Designing a minibinder against a Bacillus cereus group protein

The target is a group-specific protein from the Bacillus cereus group, or possibly one domain of it: MCYSSNASGCCPPSQFVSENICGVFHADFPVDVFNDFTGFHLATITIKADSNSAPILVTAKTPSGTIILDNGLNPDNSQTQTLPAVKIVTVSPFSEKTLIAGTYCINIIRRVR

The starting minibinder has 76 residues: SRRRHQYFWPPRRLAEIPPADGVSRKELRRLAREAERTGRPVEVPLSPNRTVITRLRRSEQSGLAYFQAEVIEEEN

Predicted complex (target, then binder):
Amino acid sequence: MCYSSNASGCCPPSQFVSENICGVFHADFPVDVFNDFTGFHLATITIKADSNSAPILVTAKTPSGTIILDNGLNPDNSQTQTLPAVKIVTVSPFSEKTLIAGTYCINIIRRVR
Amino acid sequence: SRRRHQYFWPPRRLAEIPPADGVSRKELRRLAREAERTGRPVEVPLSPNRTVITRLRRSEQSGLAYFQAEVIEEEN
Repeated sequence: MCYSSNASGCCPPSQFVSENICGVFHADFPVDVFNDFTGFHLATITIKADSNSAPILVTAKTPSGTIILDNGLNPDNSQTQTLPAVKIVTVSPFSEKTLIAGTYCINIIRRVR
Repeated sequence: SRRRHQYFWPPRRLAEIPPADGVSRKELRRLAREAERTGRPVEVPLSPNRTVITRLRRSEQSGLAYFQAEVIEEEN
């Protein structure tokens, strides 16, 4: 694509590629529902707790450390947050042997340069 | 496109294996034991468009080991 304008800086358009990953979790312990080792970009993270779930602690590991996305996502509620750099998203119960259950969707936008 | 359901349970005997879509708890237990014994993911077709992959994992954030079953269904 860029061969026709070598000195003028012709490049592939600076565009975004998106990926959408959804799943279901059932756990009575912390689980990593998302791992991304490539870096980037924006990630829009939605976590929804099932009606039978205990409150969920939602955390994200970022290059600058772990942040709390939700410190008590209650049953039937959802939390959506967009972050510029996310490596791991973890859902955790607050107590041992307490069931958390729900669904998640993660939309990842990666800049292709 | 693809539908993926992930199910997680600890390798401890006190935790119940969760009900998984289209896979019995007995089968999940068998697959988990095989994955633990071999150290490799165990992939089994359930139907022409459904597959279950079971593996033993360790969380990078929490450090805890757990079993993961992923039921993958291709949309027609």

The site follows a target strand from Glu19 to Ala27, turns through a loop containing Phe29, and takes in nearby strand residues such as Val31, Asp32 and Tyr104. The binder's first strand lies alongside, presenting Gln6, Phe8 and Pro10, while binder residues 59 to 66 meet the target around Phe29, Asp32 and Thr90.

All structures and outcomes here are computed predictions, and none comes from an assay. Every mutation is in the binder, and each variant is compared with the parent, meaning the best design so far.

The first variant changes serine 59 to aspartate, glutamine 61 to methionine and leucine 64 to isoleucine. It is predicted to bind worse. In the parent, Ser59 hydrogen bonds to target Asp32, and Gln61 to target Thr59 and Thr90. The variant has no reliable pose, but aspartate plausibly repels Asp32, and methionine cannot replace an amide's hydrogen bonds.

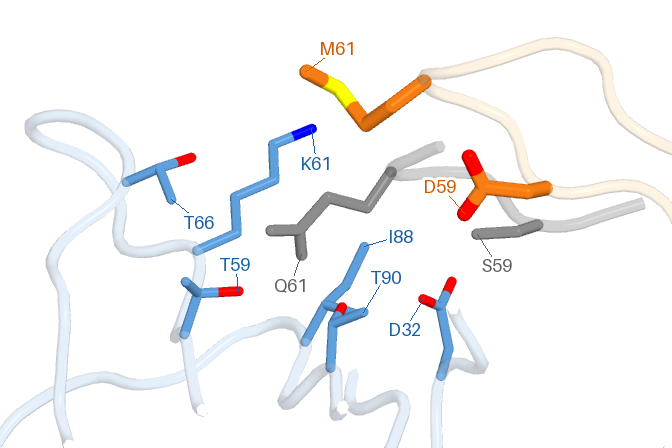
Glutamine 61 to methionine and serine 59 to aspartate on the parent's pose, with old side chains gray, new ones orange, and target residues including Asp32, Thr59 and Thr90 blue. These views use one predicted model apiece and draw its polar contacts as dashes; the text goes by what most predictions agree on, which may be fewer bonds.

Changing glutamine 6 to asparagine, proline 11 to alanine and arginine 13 to methionine greatly improves the modelled interface. Asn6 keeps the hydrogen bonds to target Val24 and Tyr104 and adds backbone pairing with target Cys22. Binder Arg4 now engages target Asn20 and Ile21, although it nears the like charge of target Arg110, and binder Ser59 and Glu60 release target Asp32. Loop positions 11 and 13 make no lasting contact. Longer strand pairing may explain the gain, and all three mutations enter the parent.

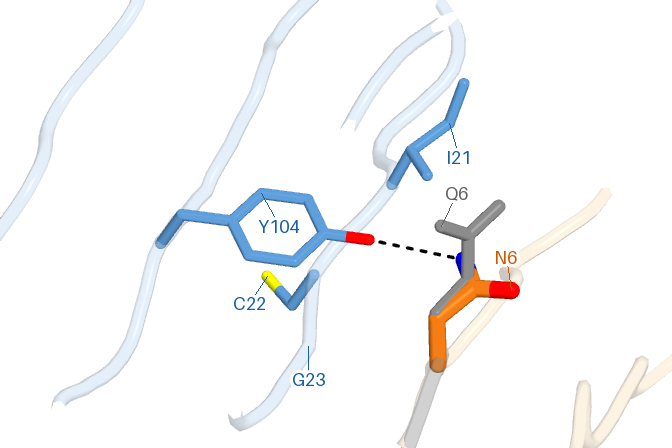
Glutamine 6 to asparagine, with the old binder laid onto the new pose, near target Cys22 and Tyr104.

With tyrosine 7 to glutamine, arginine 12 to lysine and tyrosine 66 to phenylalanine, the design is much less likely to bind, by the model. The parent's Tyr7 rests on target Val24, Arg12 forms a salt bridge with target Asp28, and Tyr66 covers target Phe29 and Val31. No dependable pose emerges. Losing the ring at position 7 is the largest chemical change, but any of the three could be responsible.

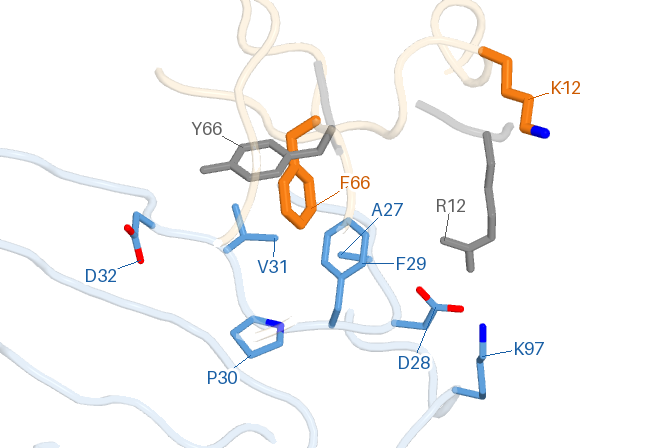
Tyrosine 66 to phenylalanine and arginine 12 to lysine on the parent's pose, near target Asp28, Phe29 and Val31.

Asparagine 6 to histidine, tyrosine 7 to phenylalanine and proline 10 to leucine together make predicted binding far worse. All lie in the pairing strand, where Pro10 fits against target Ala27 and Phe29. The complex becomes uncertain, perhaps because histidine is bulkier than asparagine and leucine lacks proline's backbone constraint.

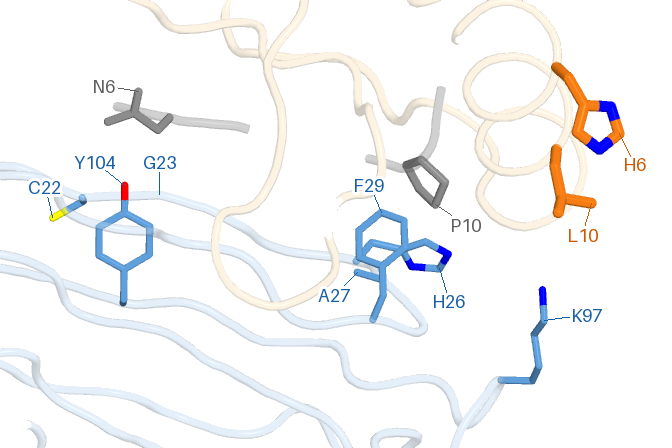
Asparagine 6 to histidine and proline 10 to leucine on the parent's pose, near target Cys22, Ala27 and Phe29.

The next variant takes histidine 5 to glutamine, asparagine 6 to glutamine and leucine 64 to glutamate, and the modelled interface deteriorates sharply. Gln5 keeps target Cys22 but loses Gly23. Gln6 retains backbone pairing and touches target Ile21, but drops the hydrogen bond to target Tyr104. Glu64 lies against target Phe29 as leucine did, so suspicion falls on the first strand.

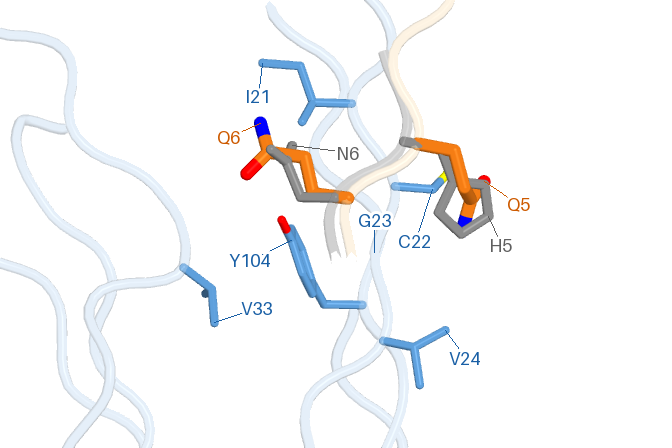
Asparagine 6 to glutamine and histidine 5 to glutamine beside target Ile21, Cys22, Gly23 and Tyr104.

Combining tyrosine 7 to phenylalanine, phenylalanine 8 to threonine and leucine 64 to isoleucine gives much worse predicted binding, with no settled pose. The parent's Phe8 occupies a hydrophobic patch formed by target Phe25, Val31, Val33 and Tyr104. Small, polar threonine would probably cover it poorly.

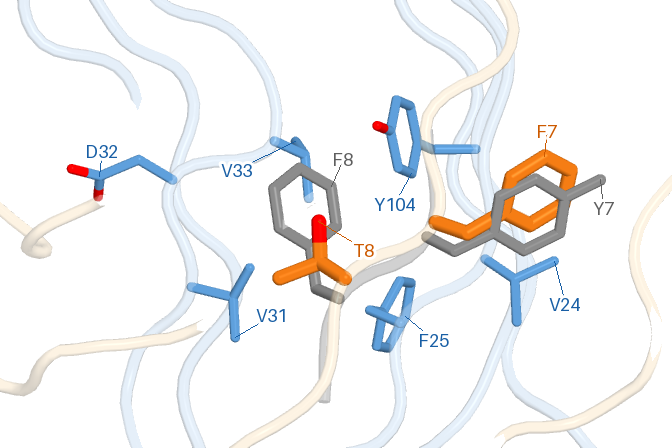
Phenylalanine 8 to threonine and tyrosine 7 to phenylalanine beside target Val24, Phe25 and Val33.

Arginine 2 to leucine, serine 59 to threonine and alanine 65 to valine leave the design far less likely to bind, by the model. Arg2 and Ala65 only graze the target in the parent, while Ser59 hydrogen bonds to the backbone of target Pro30. Branched side chains might crowd that loop, but without a trustworthy pose the cause stays open.

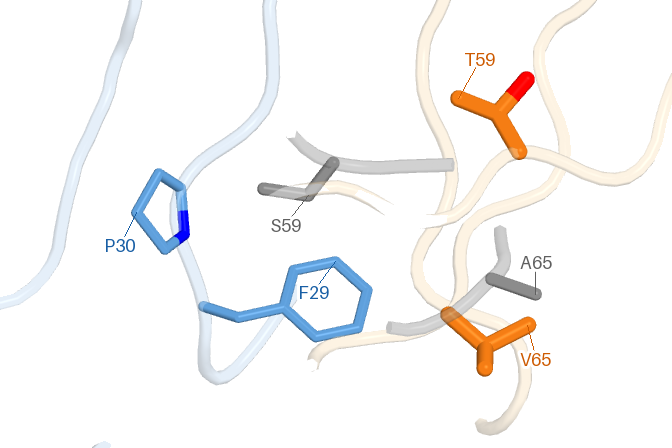
Serine 59 to threonine and alanine 65 to valine on the parent's pose, near target Phe29 and Pro30.

A variant with arginine 2 to methionine, arginine 3 to leucine and phenylalanine 8 to tryptophan is predicted to bind far worse and cannot be placed reliably. Both arginines make only glancing contact in the parent. Tryptophan may be too large for the hydrophobic patch, though losing the positive charges could also matter.

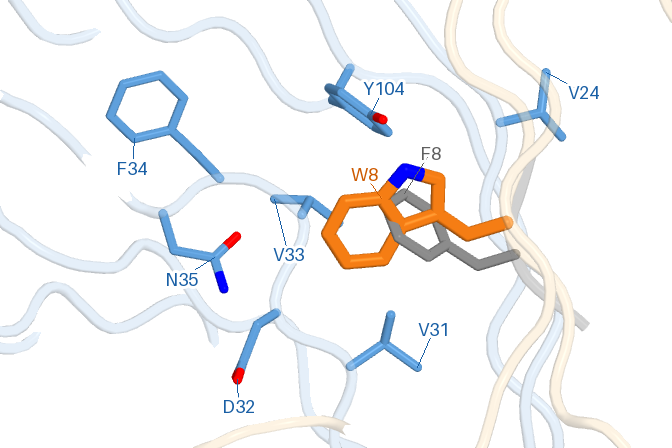
Phenylalanine 8 to tryptophan beside target Val31, Val33 and Tyr104.

Mutating phenylalanine 8 to tyrosine, tryptophan 9 to asparagine and leucine 64 to methionine makes the modelled interface deteriorate badly, leaving no clear pose. In the parent, Trp9 merely brushes target His26, and Leu64 sits against target Phe29. One possible cost is burying tyrosine's hydroxyl among mostly nonpolar neighbors.

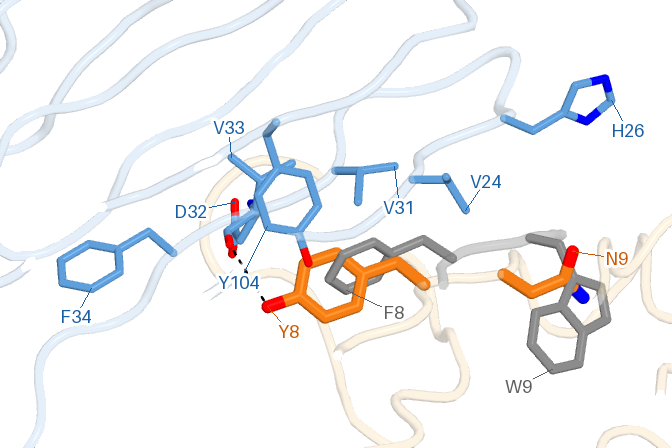
Phenylalanine 8 to tyrosine and tryptophan 9 to asparagine beside target His26, Val31 and Val33.

Next come tyrosine 7 to glycine, arginine 57 to proline and glutamine 61 to lysine. Predicted binding is much worse, and the placement is uncertain. Glycine removes the ring covering target Val24, and lysine may alter the contact with target Pro30. Arg57 hardly reaches the target, but proline could disrupt the binder's third strand, just as glycine could loosen its first.

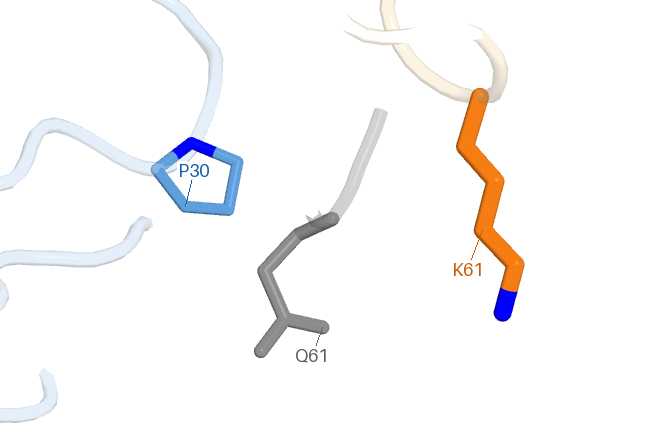
Glutamine 61 to lysine on the parent's pose, near target Pro30.

With phenylalanine 8 to leucine, arginine 55 to threonine and leucine 64 to glutamate, the design is predicted to bind better. Leu8 keeps backbone pairing with target Val24 and His26 and contact with target Phe25 and Val33, though not Val31 or Tyr104. Position 55 stays off the interface, and Glu64 still meets target Phe29. Binder Asn6 gains a hydrogen bond to target Cys22, while Arg4 loses both its pairing with target Asn20 and its unfavorable closeness to target Arg110. A compact hydrophobic residue appears sufficient at position 8, but the credit belongs to the set, which becomes the parent.

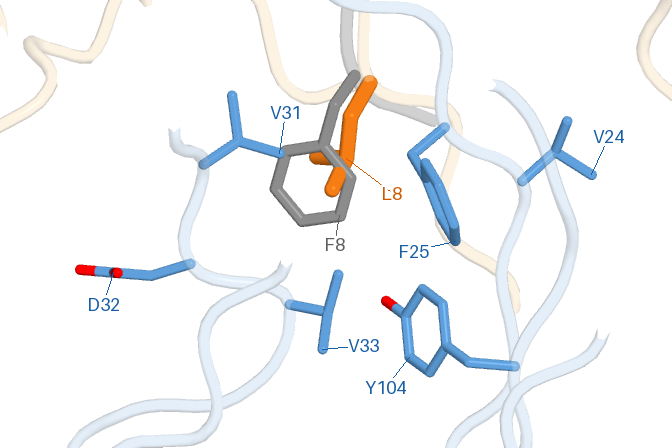
Phenylalanine 8 to leucine beside target Phe25, Val31, Val33 and Tyr104.

Arginine 4 to phenylalanine, leucine 8 to methionine and proline 10 to leucine make binding far less likely, by the model, and no convincing pose remains. Phenylalanine cannot form the salt bridge that Arg4 makes with target Glu19. The more flexible replacements at 8 and 10 may also fit less snugly against target Phe25 and Phe29.

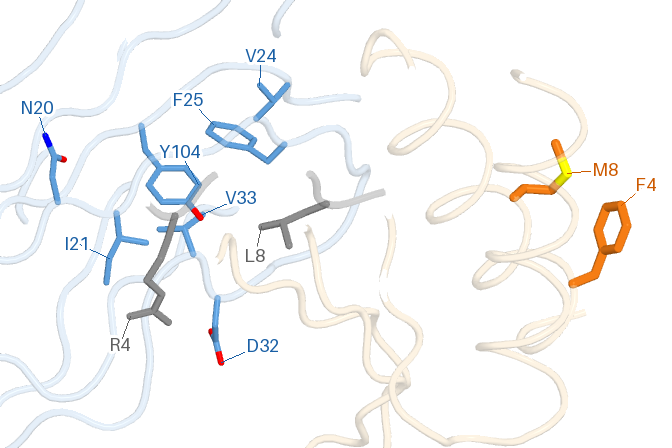
Leucine 8 to methionine and arginine 4 to phenylalanine on the parent's pose, near target Ile21, Phe25 and Val33.

After arginine 4 to valine, histidine 5 to isoleucine and tyrosine 66 to phenylalanine, the modelled interface deteriorates greatly. Val4 retains backbone pairing with target Cys22 but loses the salt bridge to target Glu19 and the packing against Ile21. Binder Asn6 also loses its added bond to Cys22. Contacts at 5 and 66 change little, which suggests that the arginine side chain matters.

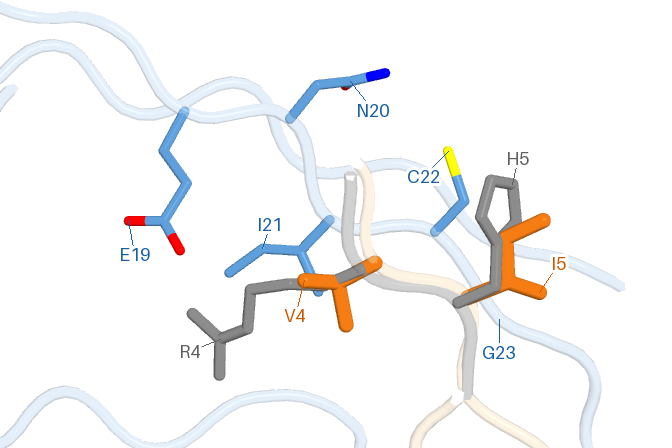
Arginine 4 to valine and histidine 5 to isoleucine beside target Glu19, Ile21 and Cys22.

The combination of asparagine 6 to glutamine, tyrosine 7 to phenylalanine and leucine 8 to histidine is predicted to bind far worse. The contacts do not explain this: strand pairing persists, Gln6 hydrogen bonds to target Tyr104, Phe7 covers target Val24, and His8 reaches across the hydrophobic patch. Burying a polar imidazole there may cost more than it returns.

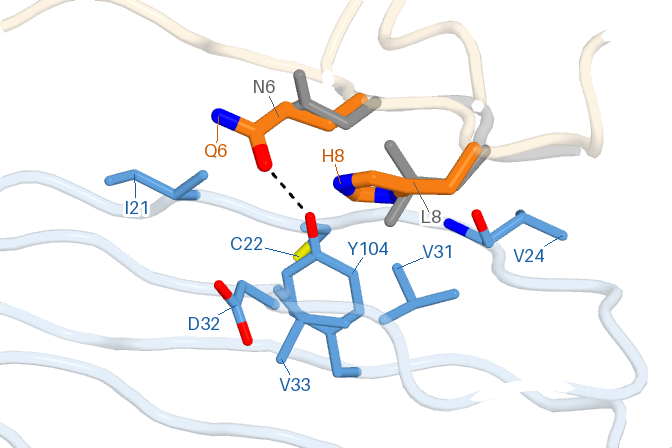
Leucine 8 to histidine and asparagine 6 to glutamine beside target Val24, Val33 and Tyr104.

Changing leucine 8 to glycine, glutamate 16 to aspartate and glutamate 64 to phenylalanine makes predicted binding much worse, with no reliable placement. In the parent, Glu16 only skims target His26, and Glu64 lies against target Phe29. Glycine is a likely culprit, since it leaves nothing to cover target Phe25 and Val33.

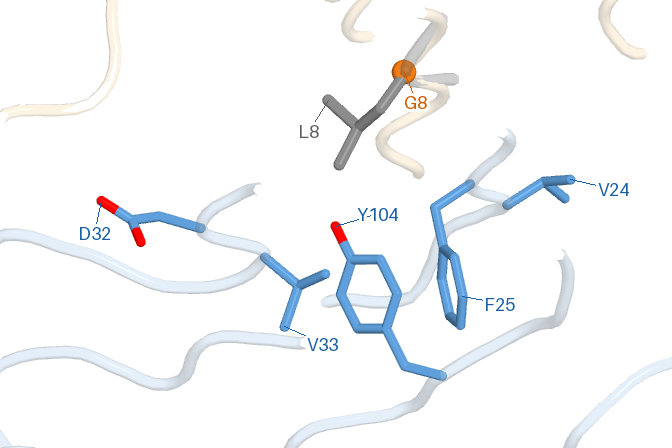
Leucine 8 to glycine on the parent's pose, near target Phe25 and Val33.

Leucine 14 to glutamine, on its own, makes the design more likely to bind, by the model. Neither side chain at this loop position holds a contact with the target. However, binder Glu16 gains a backbone hydrogen bond to target His26, while Asn6 gives up its added bond to target Cys22. The benefit seems indirect, perhaps because a polar residue lets the loop settle differently. Gln14 joins the parent.

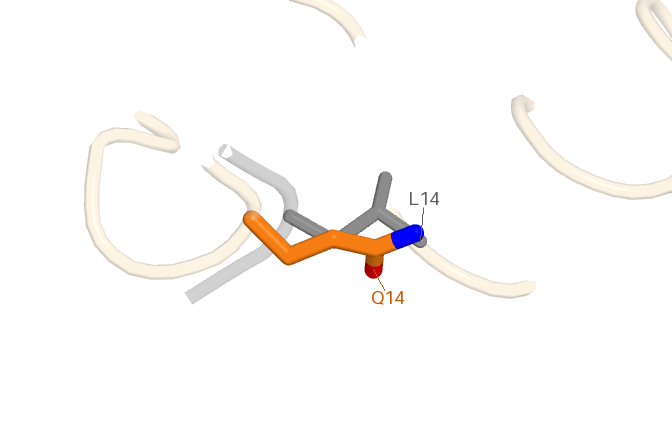
Leucine 14 to glutamine, with no target residue close enough to be drawn.

A variant carrying arginine 4 to lysine, serine 59 to proline and tyrosine 66 to glutamate is predicted to bind far worse and has no dependable pose. Lysine keeps the charge that pairs with target Glu19 in the parent, but proline removes the hydroxyl available to the backbone of target Pro30, and glutamate replaces the ring covering target Phe29 and Val31 with a charge. Any of the three mutations could contribute.

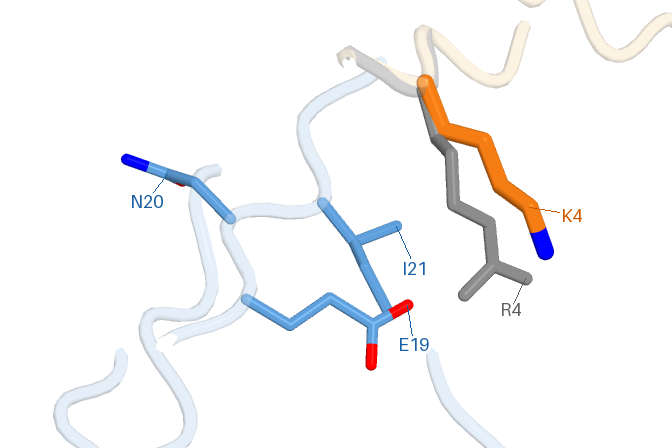
Arginine 4 to lysine on the parent's pose, near target Glu19, Asn20 and Ile21.

Reverting methionine 13 to arginine leaves predicted binding about the same. Methionine scarcely reaches target Asp28, whereas arginine lies against it and forms a salt bridge. That may add little because binder Arg12 already pairs with the same aspartate. The parent keeps Met13, though this result suggests that the early large gain owes more to the accompanying mutations at 6 and 11.

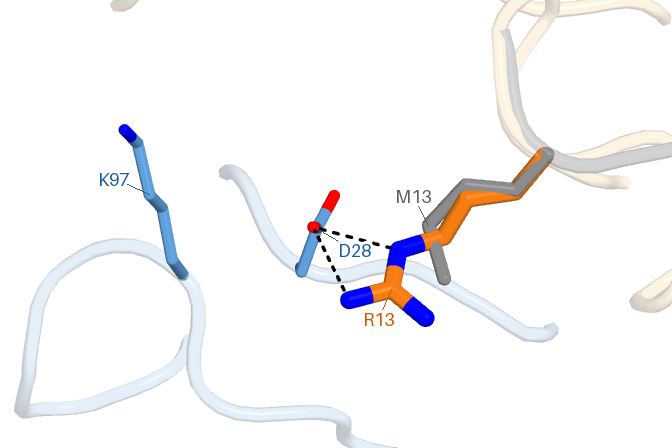
Methionine 13 to arginine beside target Asp28 and Lys97.

The best design carries Asn6, Leu8, Ala11, Met13, Gln14, Thr55 and Glu64. Its interface is confidently modelled, and it is predicted to bind far better than the start: SRRRHNYLWPARMQAEIPPADGVSRKELRRLAREAERTGRPVEVPLSPNRTVITTLRRSEQSGEAYFQAEVIEEEN

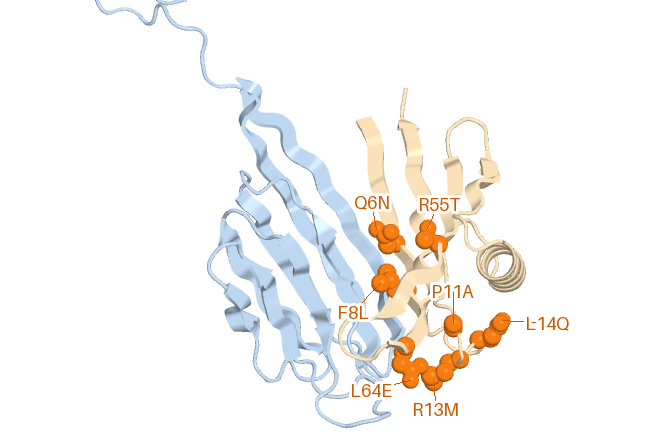
The final complex, with the target pale blue, the binder pale orange and side chains that differ from the start as orange spheres.

The predictions favor a binder strand whose residues 4 to 8 pair with the backbone of target Cys22, Val24 and His26. Along it, they favor arginine at 4 for target Glu19 and Ile21, asparagine at 6 near target Tyr104, tyrosine at 7 over target Val24, and leucine or phenylalanine at 8 against target Phe25. Binder Pro10, Ser59, Glu64 and Tyr66 surround target Phe29, while Arg12 supplies a positive charge for target Asp28. The predictions disfavor polar, tiny or oversized residues at 8, losing the charge at 4, and new glycines or prolines in the strands, though these cautions are inferred from mutations made in groups.